Q: A tryptophan on one strand of the target sits in the middle of this site, with heavy-chain side chains gathered around it. The target is cysteine proteinase inhibitor 1 from kiwifruit, Actinidia chinensis var. chinensis, and the binder is an antibody Fv.

Target sequence: GRKRVAAGGWRPIENLNSAEVQDVAQFAVSEHNKQANDELQYQSVVRGYTQVVAGTNYRLVIAAKDGAVVGNYEAVVWDKPWMHFRNLTSFRKV

Starting binder: VH: QVQLQQWGAGLLKPSETLSLTCAVYGGFDSSSLWSWIRQPPGKGLEWIGEISLKGYSHYNPSLKSRVTMSVDTSKNQFSLKVSSVTAADTAVYFCAREEPPVPGFGVWGKGTTVTVSS VL: QSVLTQPPSASGTPGQRVSISCSGSSSNIGKYYVWWYQQLPGTAPKLLIFNNDERPSGVPDRFSGSKSGTSASLAISGLRSEDEADYYCAATEDSSKLWVFGTGTKVTVL

Modelled complex:
Amino acid sequence: GRKRVAAGGWRPIENLNSAEVQDVAQFAVSEHNKQANDELQYQSVVRGYTQVVAGTNYRLVIAAKDGAVVGNYEAVVWDKPWMHFRNLTSFRKV
Amino acid sequence: QVQLQQWGAGLLKPSETLSLTCAVYGGFDSSSLWSWIRQPPGKGLEWIGEISLKGYSHYNPSLKSRVTMSVDTSKNQFSLKVSSVTAADTAVYFCAREEPPVPGFGVWGKGTTVTVSS
Amino acid sequence: QSVLTQPPSASGTPGQRVSISCSGSSSNIGKYYVWWYQQLPGTAPKLLIFNNDERPSGVPDRFSGSKSGTSASLAISGLRSEDEADYYCAATEDSSKLWVFGTGTKVTVL
């Protein structure tokens, strides 16, 4: 059988604390709250991947508080900085 | 399903301003970017530029000084203007949607033929 | 650098396989996904292949794409008369953040 590395060209993010990654993660939580009328509180990025597109796709697992309970959420964000453009493609609890 | 319908003046004289409009049906929202692409007679495709719903744009450098794009969210429309046209601007002009998750042009308008005469 | 090179033409008889190359560089095809478009005479381009080798719903599996290094290829197996069209590859150019299209290939069915 055929085996391929890095399905879909996703690369692990090495510095999860970079301003860029943090900003995308905060956008994802904020945008989710707006769309779903939710009040999750961003805590941190647990892990993540980037994919080279026209811009960057981020796939991040984000820790966020739902009231007193911390949960993990997977977000996909299309980011195109020269367009000042971001789109939350998906957001789900994991 | 997203559909694009485009219109505008098809016959221009040199030095006039080309003005085209593209109406978006079924999804003019923040999930996508919106492009214009042109095709001179018998030639290939040339990307002109793109615009977001917030009005941020990025243009092909070869045309940047003469191109302006705009959005009208109340009408679900985006538009192209090309100033100071010459015969080199004669082409079929297409609007297109740049859509996720891996961005590319999945939806195109039918095209508007623009002829610049003397 | 803002151009992807394709052969100007390709031809075959019904039932044959035709391949179209698309040659770019490390700053476009080497870094970004390749898209392919079919343009029938007098019509707008239609998406044929995305993400190098994926087909949208409604595109028959006799159309296939591949990418290796800085080049991509579109193959049409079981050639039909309705496949007579122009075919364009496309990718992002990293240096300018433009979409760039290939020079185009006219496929003729003999």

How should I read the comparisons?

A: All structures and outcomes here come from computational prediction, not measurement. Each step is compared with the parent sequence, meaning the best design so far. Numbering runs sequentially along each chain, with no antibody scheme. Binder residues are marked heavy or light; the rest, like that tryptophan, W78, belong to the target.

Q: What happens with heavy S31N and E98I together?

A: Heavy S31 only grazes target W78, F85 and N87, while heavy E98 lies against W78 and forms a salt bridge with K80. The pair is predicted to weaken binding. The asparagine gains hydrogen bonds to N87 and the isoleucine still meets W78, but the salt bridge disappears. That loss may outweigh the gains, though this step cannot separate the substitutions.

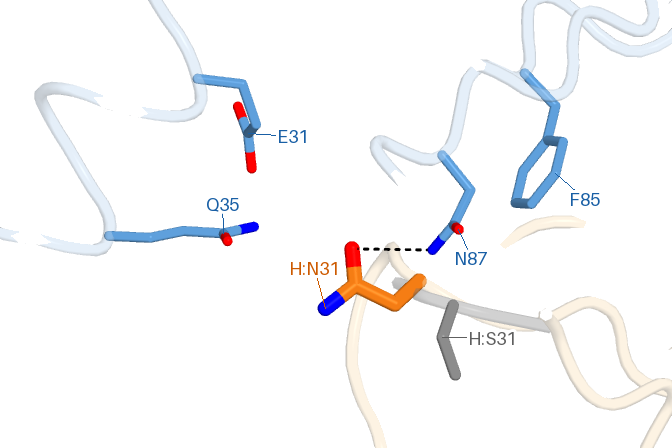
Heavy S31N, with the old side chain gray, the new one orange, and target E31, Q35, F85 and N87 blue. The close-ups each come from a single predicted structure, whose polar contacts are dashed; some don't hold up in repeat predictions, and the text doesn't count them.

Q: And heavy S31A with E98W?

A: These replace the same lightly touching serine and salt-bridging glutamate. Computed binding goes down sharply. No reliable pose emerges, so there are no new contacts to interpret. A bulky, neutral ring may be a poor replacement for the charge partner of target K80, but the alanine could contribute too.

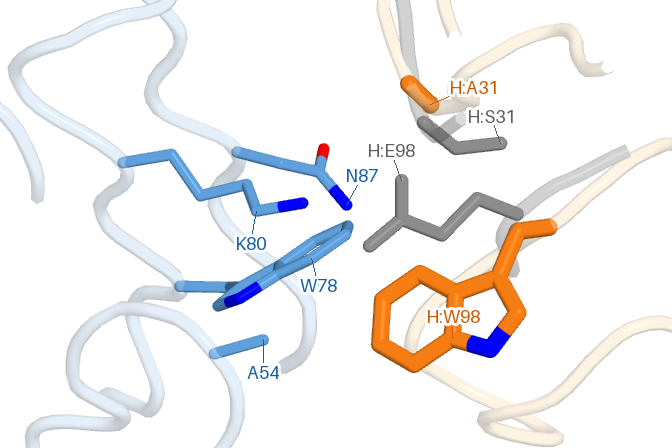
Heavy E98W and S31A, with target A54, W78, K80 and N87.

Q: What about light T92W?

A: This CDR-L3 threonine just brushes target A54. The modelled interaction gets stronger, and the substitution enters the parent sequence. The tryptophan rests against both A54 and W82, suggesting that a large aromatic side chain covers nonpolar surface beyond threonine's reach.

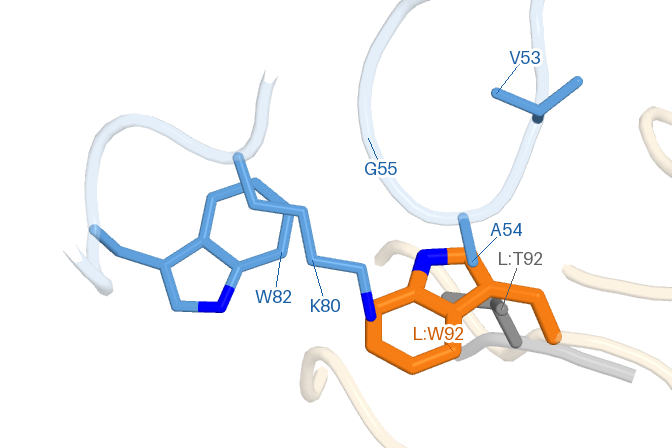
Light T92W, with target V53, A54, G55, K80 and W82.

Q: How does heavy S30Q fare?

A: Heavy S30, in CDR-H1, has marginal contact with target F85 and N87. Computed binding is essentially unchanged, so serine stays. Glutamine skims those residues and target E31, apparently without turning its extra length into a firm contact.

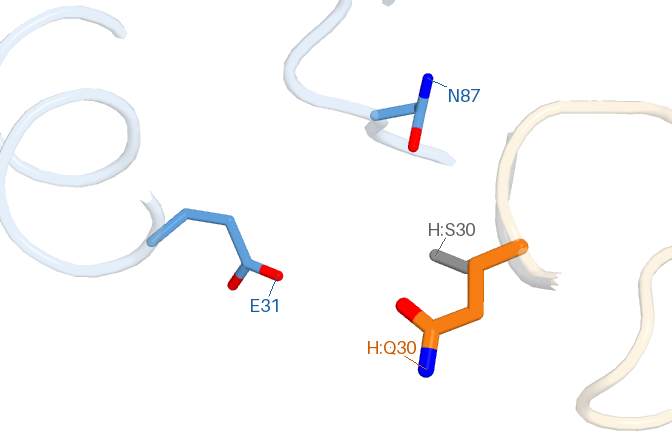
Heavy S30Q, with target E31 and N87.

Q: And heavy S31T, next door?

A: The serine sits at the fringe of target W78, F85 and N87. The substitution is computed to be about neutral and is not kept. Threonine makes the same faint contacts, as one might expect of a similar side chain. Elsewhere, light Y33 gains a hydrogen bond to the target G9 backbone, with no evident benefit.

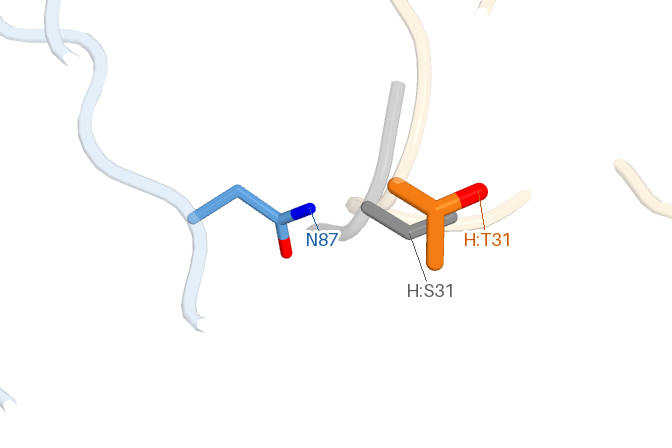
Heavy S31T, with target N87.

Q: What does heavy Y56N do?

A: This CDR-H2 tyrosine leans on target M83 and H84. Replacing it is predicted to strengthen binding slightly, and asparagine is carried forward. It hardly reaches those residues, but heavy S52 now settles against target F85. Removing the ring may let the loop fit a little more closely.

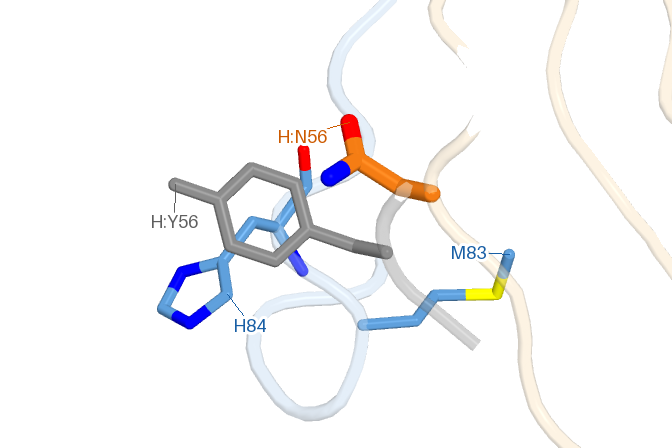
Heavy Y56N, with target M83 and H84.

Q: What about heavy E99Q?

A: Heavy E99, in CDR-H3, has no stable contact with the target. Computed binding goes down, so glutamate remains. Glutamine grazes target W78, while heavy P101 loses its backbone hydrogen bond to N57 and heavy P103 comes off W78. Although other contacts form, this suggests the glutamate helps position its loop.

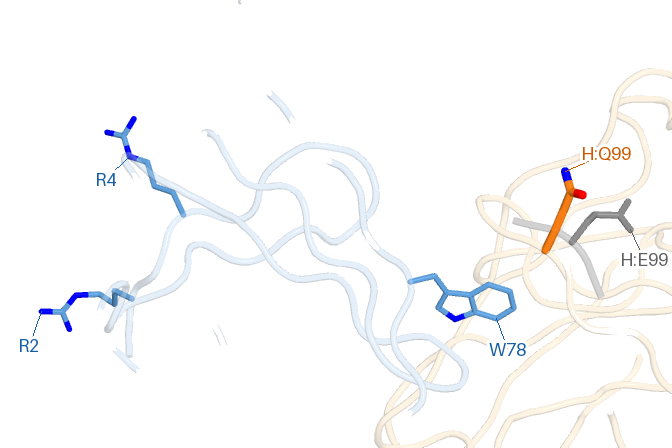
Heavy E99Q, with target R2, R4 and W78.

Q: How does light N51W compare?

A: This CDR-L2 asparagine makes no consistent target contact. The modelled interaction stays about level, and the parent sequence stands. Tryptophan reaches target Q51 and V53, but light K31 loses contact with V52, and light Y32 with V53. The gains and losses seem to cancel.

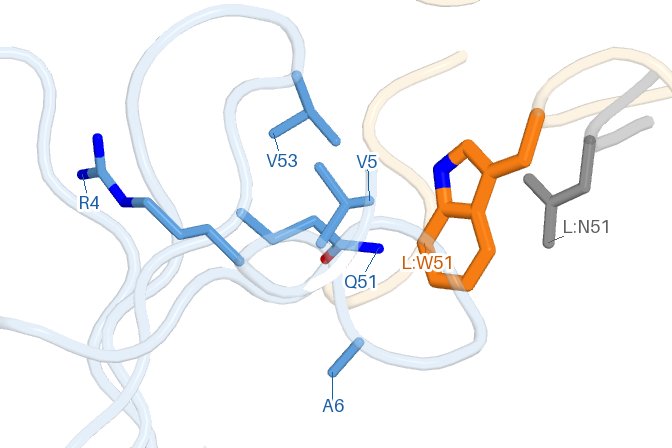
Light N51W, with target R4, V5, A6, Q51 and V53.

Q: And light F50Y?

A: Light F50 is a framework residue that does not steadily engage the target. The substitution is computed to be unfavorable and is dropped. Tyrosine makes no steady contact either. Elsewhere, heavy N56 gains a hold on target M83, while contacts with F85, V52 and V53 are lost. The effect may be indirect; the contacts give no clear explanation.

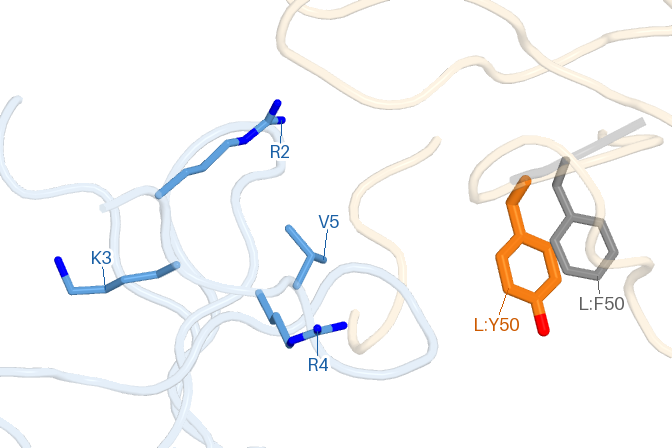
Light F50Y, with target R2, K3, R4 and V5.

Q: What happens with heavy E98V alone?

A: This replaces the glutamate that lies on target W78 and pairs with K80. The modelled interaction gets weaker, so glutamate is retained. Valine scarcely reaches W78 and cannot form the salt bridge. Both charge and reach probably matter here, consistent with the paired steps that introduce isoleucine or tryptophan.

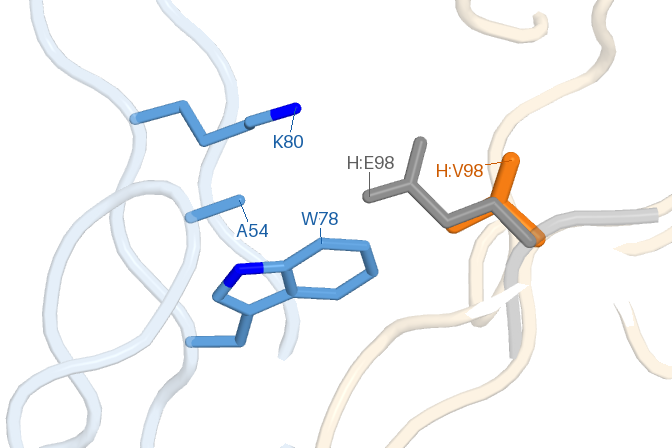
Heavy E98V, with target A54, W78 and K80.

Q: What does light E54Y do?

A: This CDR-L2 glutamate has no lasting target contact. The change is predicted to weaken binding and is not adopted. Tyrosine meets target R4 and G8, but the pose shifts, breaking the hydrogen bond from heavy P101 to N57 and separating heavy P103 from W78. The new peripheral contacts seem to cost more central ones.

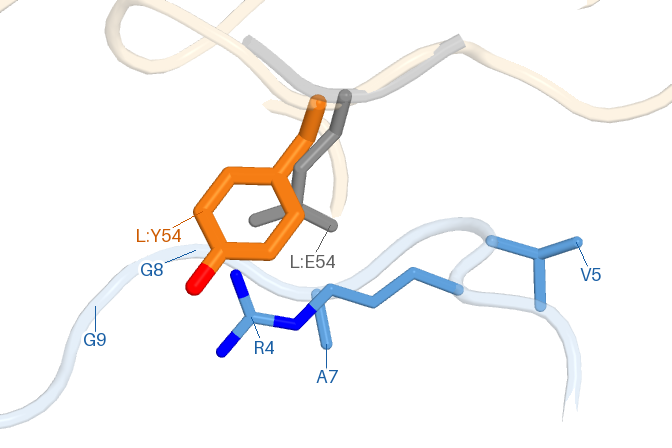
Light E54Y, with the old binder laid onto the new pose beside target R4, V5, A7, G8 and G9.

Q: How about heavy V102H with light F50I?

A: Heavy V102 lightly touches target Q51 and V53, and light F50 has no steady partner on the target. Computed binding goes down, and neither change is kept. Neither new residue holds a target contact, while heavy S52 leaves F85 and heavy H58 leaves M83. Other contacts appear, so the cause is unclear and cannot be assigned to either substitution.

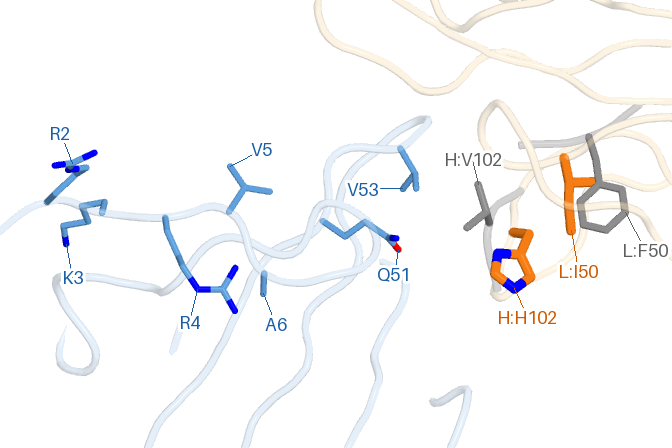
Heavy V102H and light F50I, with target residues including R4, V5, Q51 and V53.

Q: And heavy P103L?

A: This CDR-H3 proline nestles against target V53 and W78. The substitution is computed to be unfavorable, so proline stays. Leucine keeps both contacts and adds N57, but the binder shifts and heavy P101 loses its backbone hydrogen bond to N57. Proline's compact, rigid ring probably supports the loop shape that this bond needs.

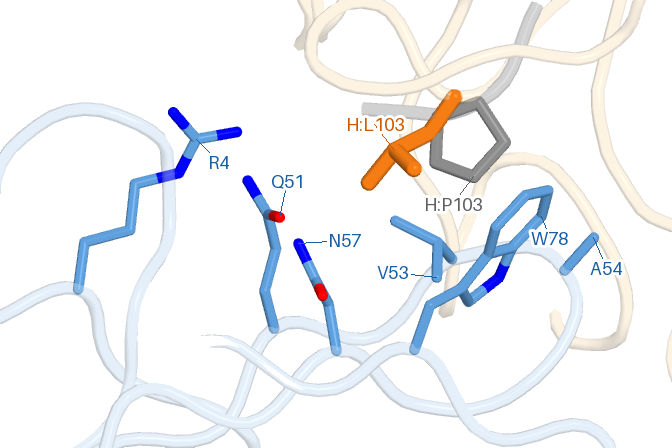
Heavy P103L, with target residues including V53, N57 and W78.

Q: What about light N51G with W92F?

A: Light N51 has no steady target contact, while light W92 rests on target A54 and W82. Computed binding goes up, and both substitutions join the parent sequence. Phenylalanine keeps both contacts, glycine adds no steady one, and light Y33 now meets target V53. A smaller ring may fit more neatly, or glycine may give its neighbors room; neither can be credited alone.

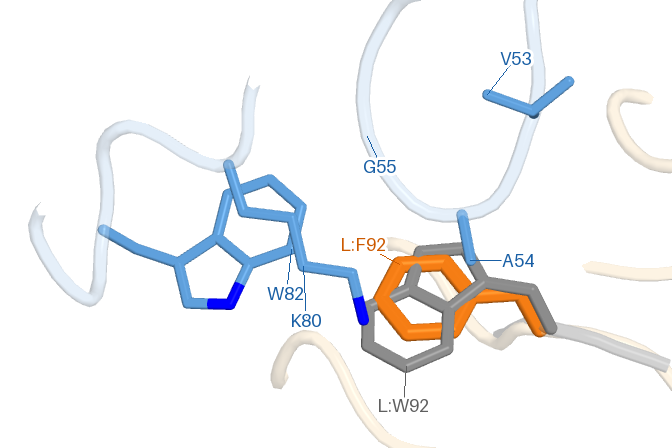
Light W92F, with target V53, A54, G55, K80 and W82.

Q: Which design ranks highest overall?

A: The one carrying heavy Y56N, light N51G and light T92F relative to the start. Its predicted binding is far stronger than the starting design's, and its interface is modelled with confidence.

Final binder: VH: QVQLQQWGAGLLKPSETLSLTCAVYGGFDSSSLWSWIRQPPGKGLEWIGEISLKGNSHYNPSLKSRVTMSVDTSKNQFSLKVSSVTAADTAVYFCAREEPPVPGFGVWGKGTTVTVSS VL: QSVLTQPPSASGTPGQRVSISCSGSSSNIGKYYVWWYQQLPGTAPKLLIFGNDERPSGVPDRFSGSKSGTSASLAISGLRSEDEADYYCAAFEDSSKLWVFGTGTKVTVL

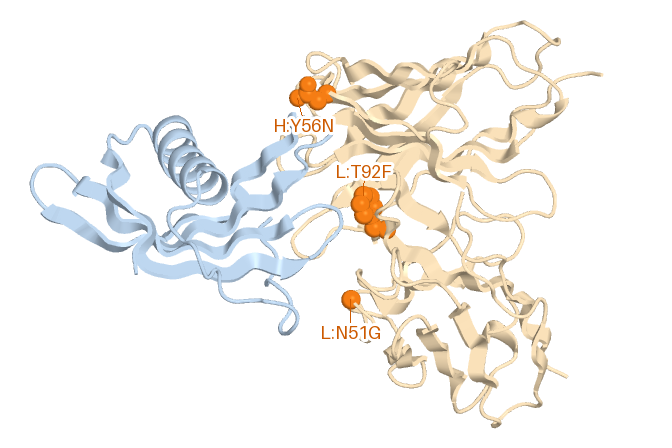
The whole final complex, with the target pale blue, the binder pale orange, and side chains that differ from the start as orange spheres.

Q: What does this target want from a binder?

A: The predictions favor nonpolar packing around target W78, supplied by heavy L33, P100 and P103, with acidic partners for target K80 at heavy E50 and E98. They favor an aromatic residue at light 92 against target A54 and W82, with heavy H58 and light K97 also covering W82. Light Y32 and Y33 lay their rings along target Q51 to V53, and light Y33 hydrogen-bonds to Q51 and the G8 backbone. At heavy 56, asparagine is slightly preferred to tyrosine, and in the final model it hydrogen-bonds to the target H84 backbone.

The predictions disfavor hydrophobic replacements for heavy E98, glutamine at heavy 99 and tyrosine at light 50. They also argue against added bulk that shifts the pose and costs the backbone hydrogen bond between heavy P101 and target N57, even when the new side chain makes contacts of its own.